Researcher: The surface this minibinder is to cover is a patch of strands, loops and a short helical stretch on MqsR, a bacterial mRNA interferase.

The target sequence is MEKNKPHCPLQRVKELISEGRFNMTKTATASAAALDFTEEAVMQELLALNRGEFYKSMTTYNNHKVWQDVYRHASAVGMLYVKLTVIEDVLLVSFKELKNDLS

The starting binder is ERYREYFFSDEGIFRFNLTREELELLLRVLERRGVEVRPFGDRIFDIEGTREFEEAYREFERELRER

In silico complex, binder last:
């Protein structure tokens, strides 16, 4: 499922990150490392997100009740596909180079 | 329900609804079986290996019944 509004307001996401309430999946961690981002550098990119970079909110079949917010983020290394959710803390699910075949 | 599972690619993110004592037992069972567990909070964990988790969880349930 998809919708055109963020599920978690970006200001709230940034507040949680600033409080140190931030985790990354193993997949997101590996992808960020492949782009030479430390976890701290990833957090700084998330704090630099703006509302205009929001792309969509989505669920998947396996996570049909969990909305994930997707941003197409302009960074110093190029355009990034950023996907996150809030379970209790911010969980970064995807942090990778934006390519034409990414949804 | 004792837990909720969230799948993100090849990893399971689990939010447990267990007592502290039950959770501590489960975590010990996971450790004994060599299952990689990363805490994301008091009751939220990133656990690799869905099959290994399921086997560990059944062992945990057996140990609970024996107490």
């Amino acid at each position: 499922m998809e919708k055109n509004k963020p599920h978690c307001p970006l200001q709230r996401v940034k507040e949680l990150i600033s409080e140190g309430r931030f985790n990354m999946t193993k997949t997101a961690t590996a992808s960020a490392a492949a782009l030479d981002f430390t976890e701290e550098a990833v957090m700084q990119e998330l704090l630099a997100l703006n509302r205009g970079e929001f792309y969509k909110s989505m669920t998947t079949y396996n996570n049909h009740k969990v909305w994930q917010d997707v941003y197409r983020h302009a960074s110093a290394v190029g355009m990034l596909y950023v996907k996150l959710t809030v379970i209790e803390d911010v969980l970064l699910v995807s942090f990778k180079e934006l390519k034409n075949d990414l949804s | 329900e004792r837990y909720r599972e969230y799948f993100f690619s090849d990893e399971g993110i689990f939010r447990f609804n267990l007592t502290r004592e039950e959770l501590e037992l489960l975590l010990r069972v996971l450790e004994r079986r060599g299952v990689e567990v990363r805490p994301f909070g008091d009751r939220i964990f990133d656990i690799e290996g869905t099959r290994e988790f399921e086997e560990a969880y059944r062992e945990f349930e057996r140990e609970l019944r024996e107490r």

Modeller: All the structures and binding changes here are computed, with none measured in the lab. The starting binder has no dependable placement on the target. It is our first template, the design that each candidate is built from and compared with until a better one replaces it.

Researcher: Would the binder substitutions Phe7→Thr, Phe8→Ser, Arg15→Asn and Ile44→His hurt its grip?

Modeller: Yes, they are predicted to weaken binding. They replace three hydrophobic strand residues and an arginine with polar ones. Neither design settles into a reliable pose, so contacts cannot explain the loss.

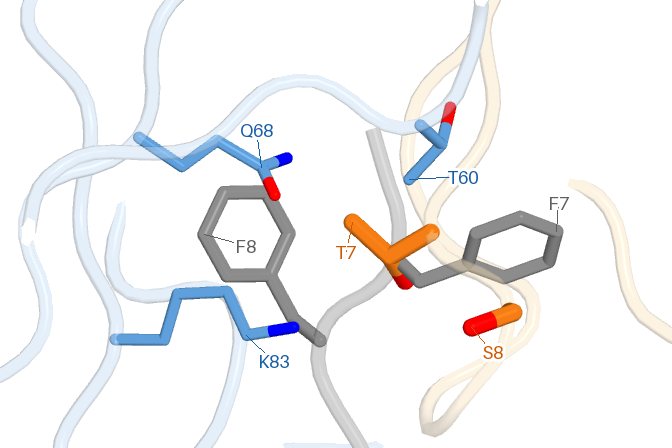
Binder Phe8→Ser and Phe7→Thr near target Thr60, Gln68 and Lys83, with the old binder laid onto the new pose, old side chains gray, new ones orange and target residues blue. Here and below, any dashes link polar atoms that lie close in one sampled model; the discussion ignores those that don't recur across predictions.

Researcher: How would you classify Tyr6→Thr, Phe7→His, Phe8→Tyr and Phe40→His?

Modeller: Detrimental to predicted affinity. The first strand and the loop at position 40 become more polar, but the placement stays uncertain, and I cannot single out a cause.

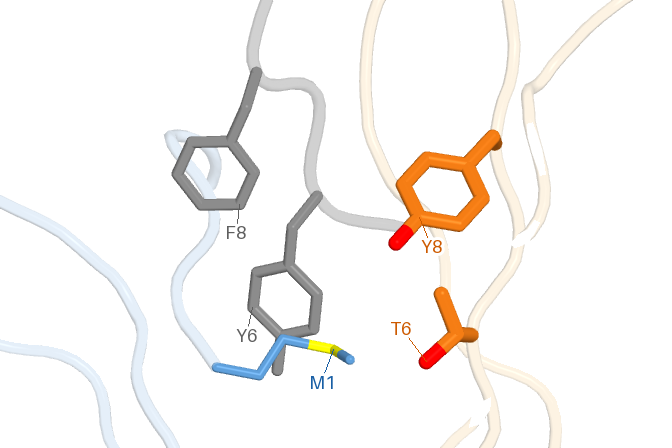
Binder Phe8→Tyr and Tyr6→Thr with target Met1, the old binder laid onto the new pose.

Researcher: Do Phe40→Tyr and Ile44→Tyr favour binding or disfavour it?

Modeller: They disfavour it, as modelled. Both the loop and the fourth strand gain a ring with a hydroxyl, yet no trustworthy interface appears.

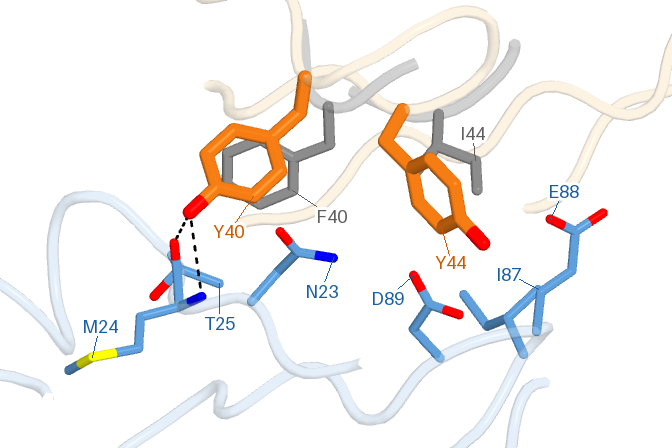
Binder Phe40→Tyr and Ile44→Tyr near target Asn23 to Thr25 and Ile87 to Asp89, the old binder laid onto the new pose.

Researcher: Do Glu11→Ala and Ile44→Phe reduce binding?

Modeller: Yes, the prediction is that they do. The second strand loses a charge and the fourth gains bulk, with no firm pose to interpret. The starting design remains the template.

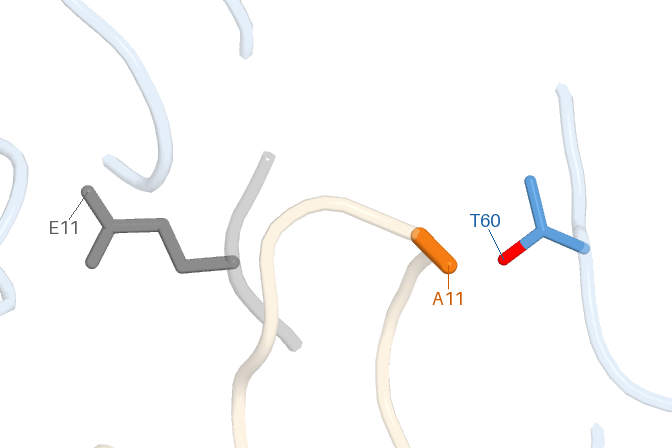
Binder Glu11→Ala near target Thr60, the old binder laid onto the new pose.

Researcher: Would Ile13→Val, Arg15→Glu, Asp42→Ser and Asp46→Gln loosen the binder's hold?

Modeller: No, predicted binding improves greatly, and a defined pose emerges. Ser42, in a loop, hydrogen bonds to target Glu88, including through the backbone. Gln46 grazes target Thr25 and Lys26, Glu15 brushes target Ile87, and Val13 has no consistent partner. Removing an aspartate beside Glu88 may relieve charge repulsion, though no substitution is isolated. All four enter the template.

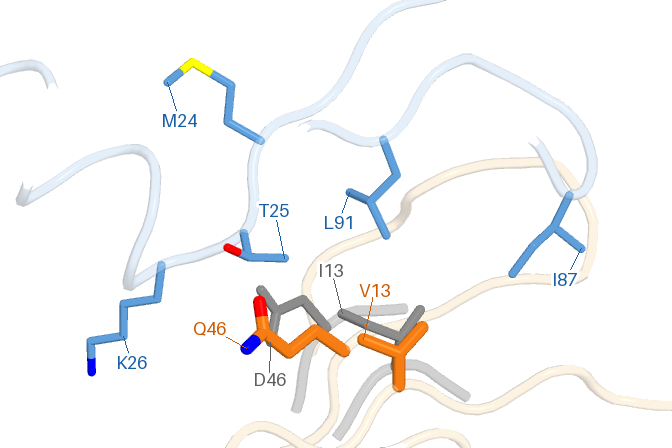
Binder Asp46→Gln and Ile13→Val with target Met24, Thr25, Lys26, Ile87 and Leu91.

Researcher: Is Gly12→Ala enhancing, neutral or detrimental?

Modeller: Enhancing, by prediction, so Ala12 joins the template. Neither residue makes lasting contact with the target. Binder Glu11 trades its hydrogen bond to target Thr25 for packing, and binder Phe40 loses touch with that threonine. These shifts hardly explain the gain. Alanine may steady the second strand by limiting backbone freedom.

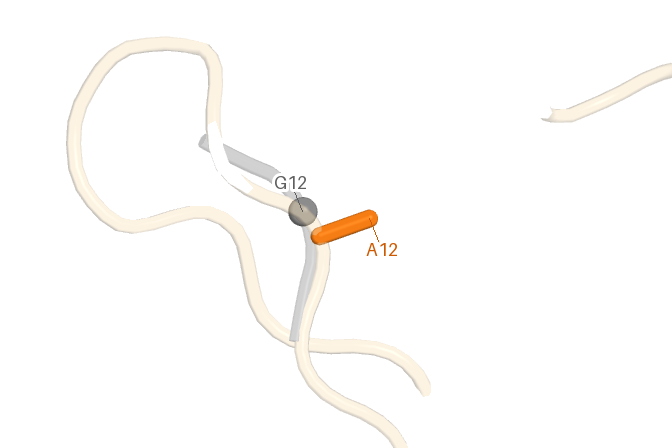
Binder Gly12→Ala, with no target residue close enough to be drawn.

Researcher: Which way do Phe8→Ser and Ile44→Ala move binding?

Modeller: They strongly disfavour it in the prediction, and the defined pose is lost. In the template, Phe8 nestles among target Thr60, Val66, Gln68, Thr85, Leu91 and Val93, while Ile44 lies against target Ile87 and Glu88. Such small replacements probably leave both patches uncovered, though I cannot divide the blame.

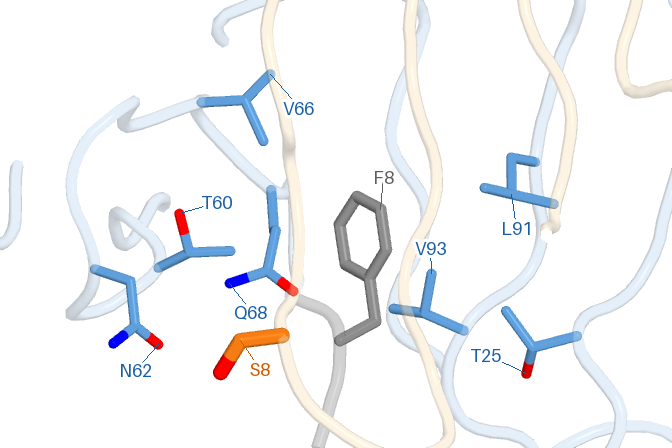
Binder Phe8→Ser near target Thr60, Val66, Gln68, Leu91 and Val93, the variant laid onto the earlier pose.

Researcher: Do Glu5→Tyr, Glu36→Asp, Arg38→Ala and Phe40→Ser lower affinity?

Modeller: Yes, computed affinity falls sharply, and the pose shifts. Asp36 keeps the salt bridge to target Lys26, but Ala38 gives up the arginine's contacts with target Met24 and Lys26. Ser40 retains a backbone hydrogen bond to target Asn23 without the ring's packing against Asn23, Met24 and Leu91. Tyr5 and its neighbours let go of target His64. New contacts elsewhere apparently cannot compensate.

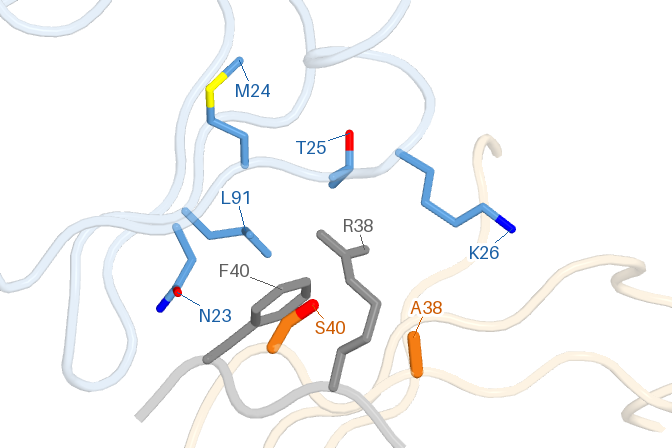
Binder Phe40→Ser and Arg38→Ala with target Asn23 to Lys26 and Leu91.

Researcher: Would Glu11→Pro, Val13→Ile, Glu15→Gln and Gly41→Lys hurt the grip?

Modeller: Yes, badly, according to the prediction, and the placement becomes unreliable. Glu11 had hydrogen bonded to target Lys26 and Thr27, which proline's side chain cannot do, and proline also tends to disrupt strands. That is a plausible cause, but the other substitutions disturb positions near target Leu91, Ile87 and Glu88 too.

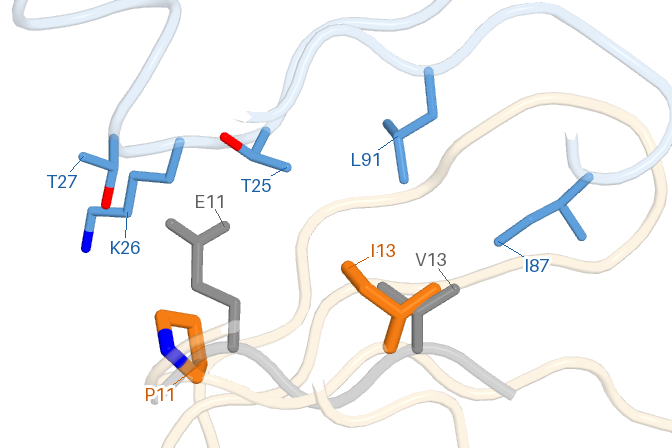
Binder Glu11→Pro and Val13→Ile with target Thr25, Lys26, Thr27, Ile87 and Leu91.

Researcher: How do you class Glu1→Leu with Phe8→Tyr?

Modeller: Strongly detrimental to modelled binding, again without a dependable pose. Leucine cannot reproduce Glu1's side-chain hydrogen bonding near target His64. Tyrosine brings a hydroxyl to the largely nonpolar pocket around target Val66, Leu91 and Val93, where it may lack room or a partner. Either could matter.

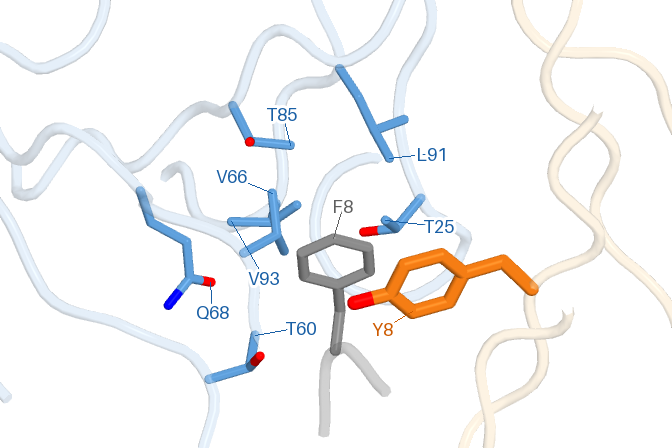
Binder Phe8→Tyr near target Thr60, Val66, Gln68, Thr85, Leu91 and Val93, the variant laid onto the earlier pose.

Researcher: Do Glu1→Asp, Phe7→Thr, Phe8→Trp and Glu36→Arg favour or disfavour binding?

Modeller: They are predicted to disfavour it heavily. Trp8 keeps the pocket contacts and adds a hydrogen bond to target Gln68, so the trouble may lie elsewhere. Arg36 loses the salt bridge to target Lys26, putting a positive charge where a negative one paired with it. Asp1 only skims target His64, and Thr7 loses the ring's packing against target Asn62.

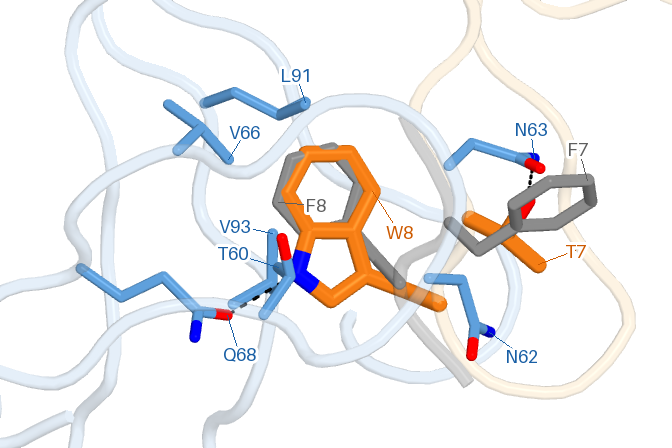
Binder Phe8→Trp and Phe7→Thr with target Thr60, Asn62, Val66, Gln68, Leu91 and Val93.

Researcher: Do Leu30→Ala and Phe40→Leu reduce binding?

Modeller: No, they increase predicted binding, and both pass into the template. Position 30 sits in a helix and has no regular target contact either way. Leu40 keeps the backbone hydrogen bond to target Asn23 and the packing against Asn23 and Leu91, giving up Met24. Binder Gln46 now rests on target Thr25 and bonds to the Lys26 backbone, while binder Glu11 leaves Lys26 and bonds to Thr25. The smaller leucine may let this edge settle, but Ala30 could contribute.

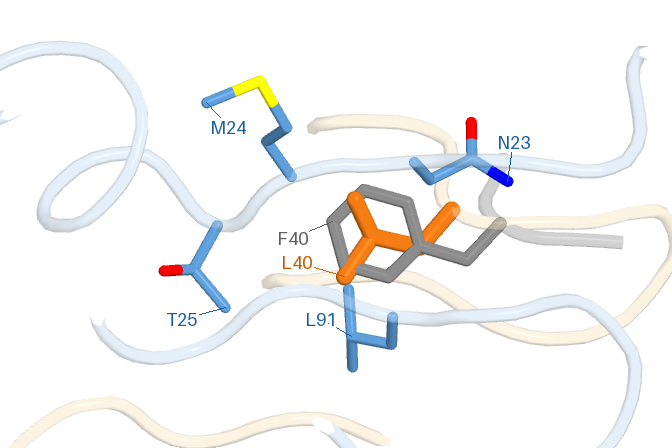
Binder Phe40→Leu with target Asn23, Met24, Thr25 and Leu91.

Researcher: Would Arg4→Gln weaken the binder's grip?

Modeller: Yes, a large weakening is expected. Arg4, on the first strand, lies against target His64, whereas glutamine merely brushes target Asn63. Binder Glu5 moves its backbone hydrogen bond from His64 to target Asn62, and binder Tyr6 leaves His64 and Lys65 for Asn63. The long arginine seems to keep this strand aligned with the target loop.

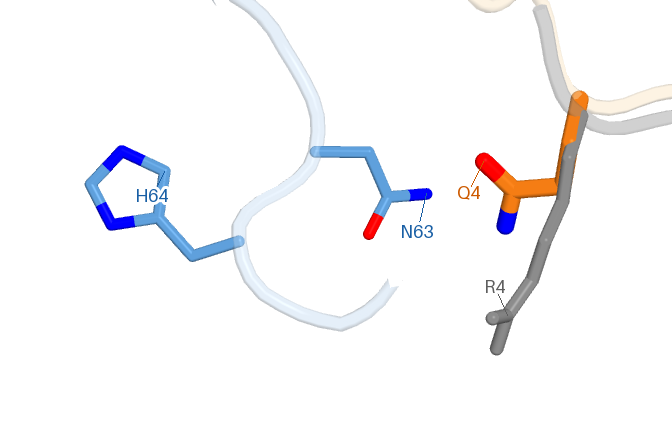
Binder Arg4→Gln with target Asn63 and His64.

Researcher: What class of effect do Pro39→Arg and Leu40→Phe have?

Modeller: Detrimental, in the prediction. Arg39 just grazes target Asn23, as the proline did. Phe40 adds contacts with target Met24 and Thr25, so touching more of the target does not ensure a better outcome. The ring may fit less comfortably, or losing proline may loosen the backbone before the loop.

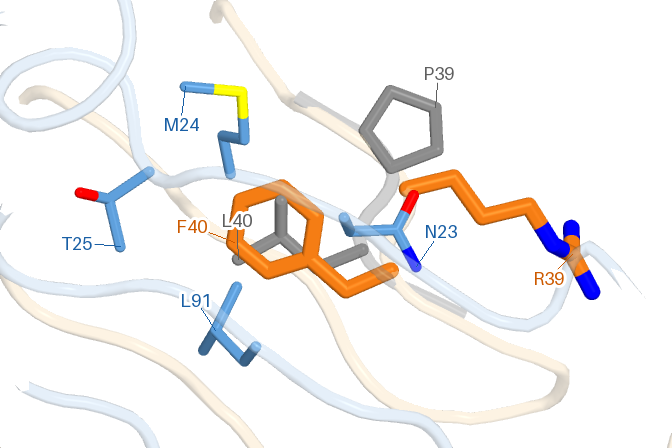
Binder Leu40→Phe and Pro39→Arg with target Asn23, Met24, Thr25 and Leu91.

Researcher: Is binding favoured or disfavoured by Glu36→Trp and Gln46→Glu?

Modeller: Strongly disfavoured, as computed. Trp36 forfeits the salt bridge to target Lys26, and binder Arg38 stops leaning on that lysine. Glu46 preserves the glutamine's contacts and adds packing against Lys26. The missing bridge is therefore the likelier cause, although a new charge at position 46 could also be costly.

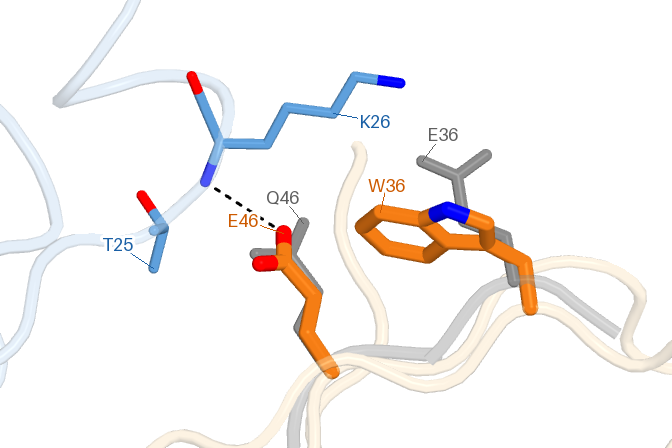
Binder Gln46→Glu and Glu36→Trp with target Thr25 and Lys26.

Researcher: Does Arg4→Ser reduce binding?

Modeller: Yes, predicted binding drops. Serine has no stable target contact, and again binder Glu5 and Tyr6 come away from target His64. This supports a role for arginine's reach, though the contacts do not show why serine costs less than glutamine.

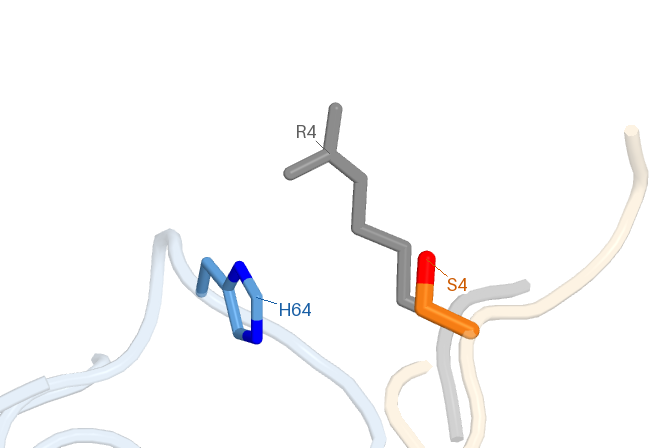
Binder Arg4→Ser with target His64.

Researcher: Would Leu40→Gln hurt the hold on the target?

Modeller: Yes, modelled binding weakens greatly. Glutamine keeps the contacts with target Asn23 but loses target Leu91. Farther away, binder Glu5 and Glu11 lose their hydrogen bonds to target His64 and Thr25, despite new contacts at target Lys26. Since the sizes are similar, leucine's nonpolar character is probably what matters.

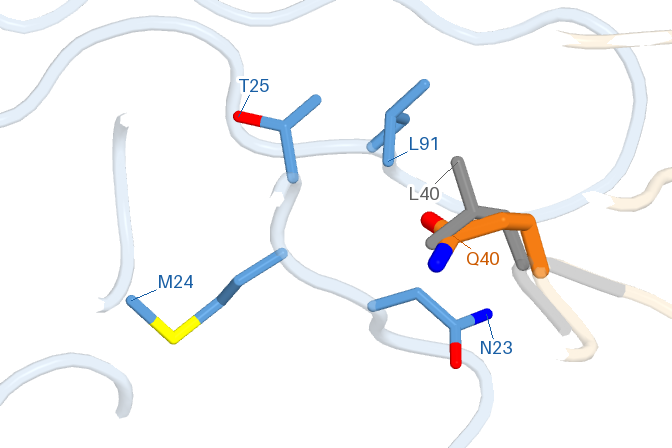
Binder Leu40→Gln with target Asn23, Met24, Thr25 and Leu91.

Researcher: Which design is best overall?

Modeller: The template carrying Gly12→Ala, Ile13→Val, Arg15→Glu, Leu30→Ala, Phe40→Leu, Asp42→Ser and Asp46→Gln. It is predicted to bind far better than the starting design, with a confidently modelled interface.

Its sequence is ERYREYFFSDEAVFEFNLTREELELLLRVAERRGVEVRPLGSRIFQIEGTREFEEAYREFERELRER

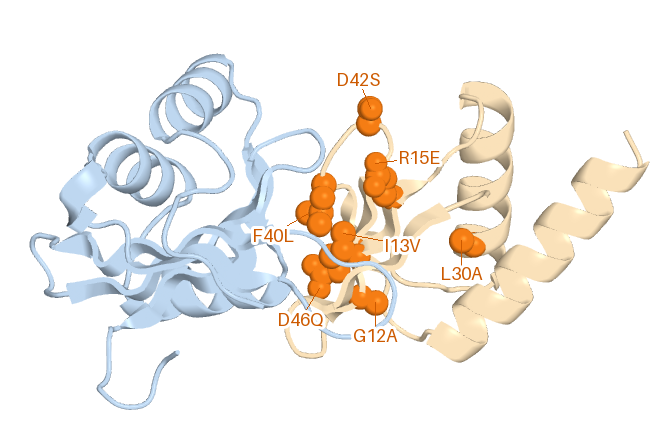
The whole final complex, with the target pale blue, the binder pale orange and side chains that differ from the start as orange spheres.

Researcher: What does this target want from a binder?

Modeller: The predictions favour nonpolar side chains in the middle: Phe8 in the pocket around target Val66, Leu91 and Val93, Leu40 against target Leu91, and Ile44 against target Ile87. At one edge, they favour the long Arg4 beside target His64, supported by binder Glu5 and Tyr6. At the other, binder Glu36 and Glu48 offer acidic partners to target Lys26, while Glu11 and Gln46 hydrogen bond along target Thr25 to Thr27. A small, uncharged Ser42 suits target Glu88, and alanine beats glycine at binder position 12.

The clearest things to avoid, each tested alone, are shortening Arg4 to glutamine or serine and putting a polar glutamine at position 40. The predictions also argue against shrinking Phe8 or Ile44, placing proline at position 11 and removing the acid at position 36, although those substitutions came only in combination with others.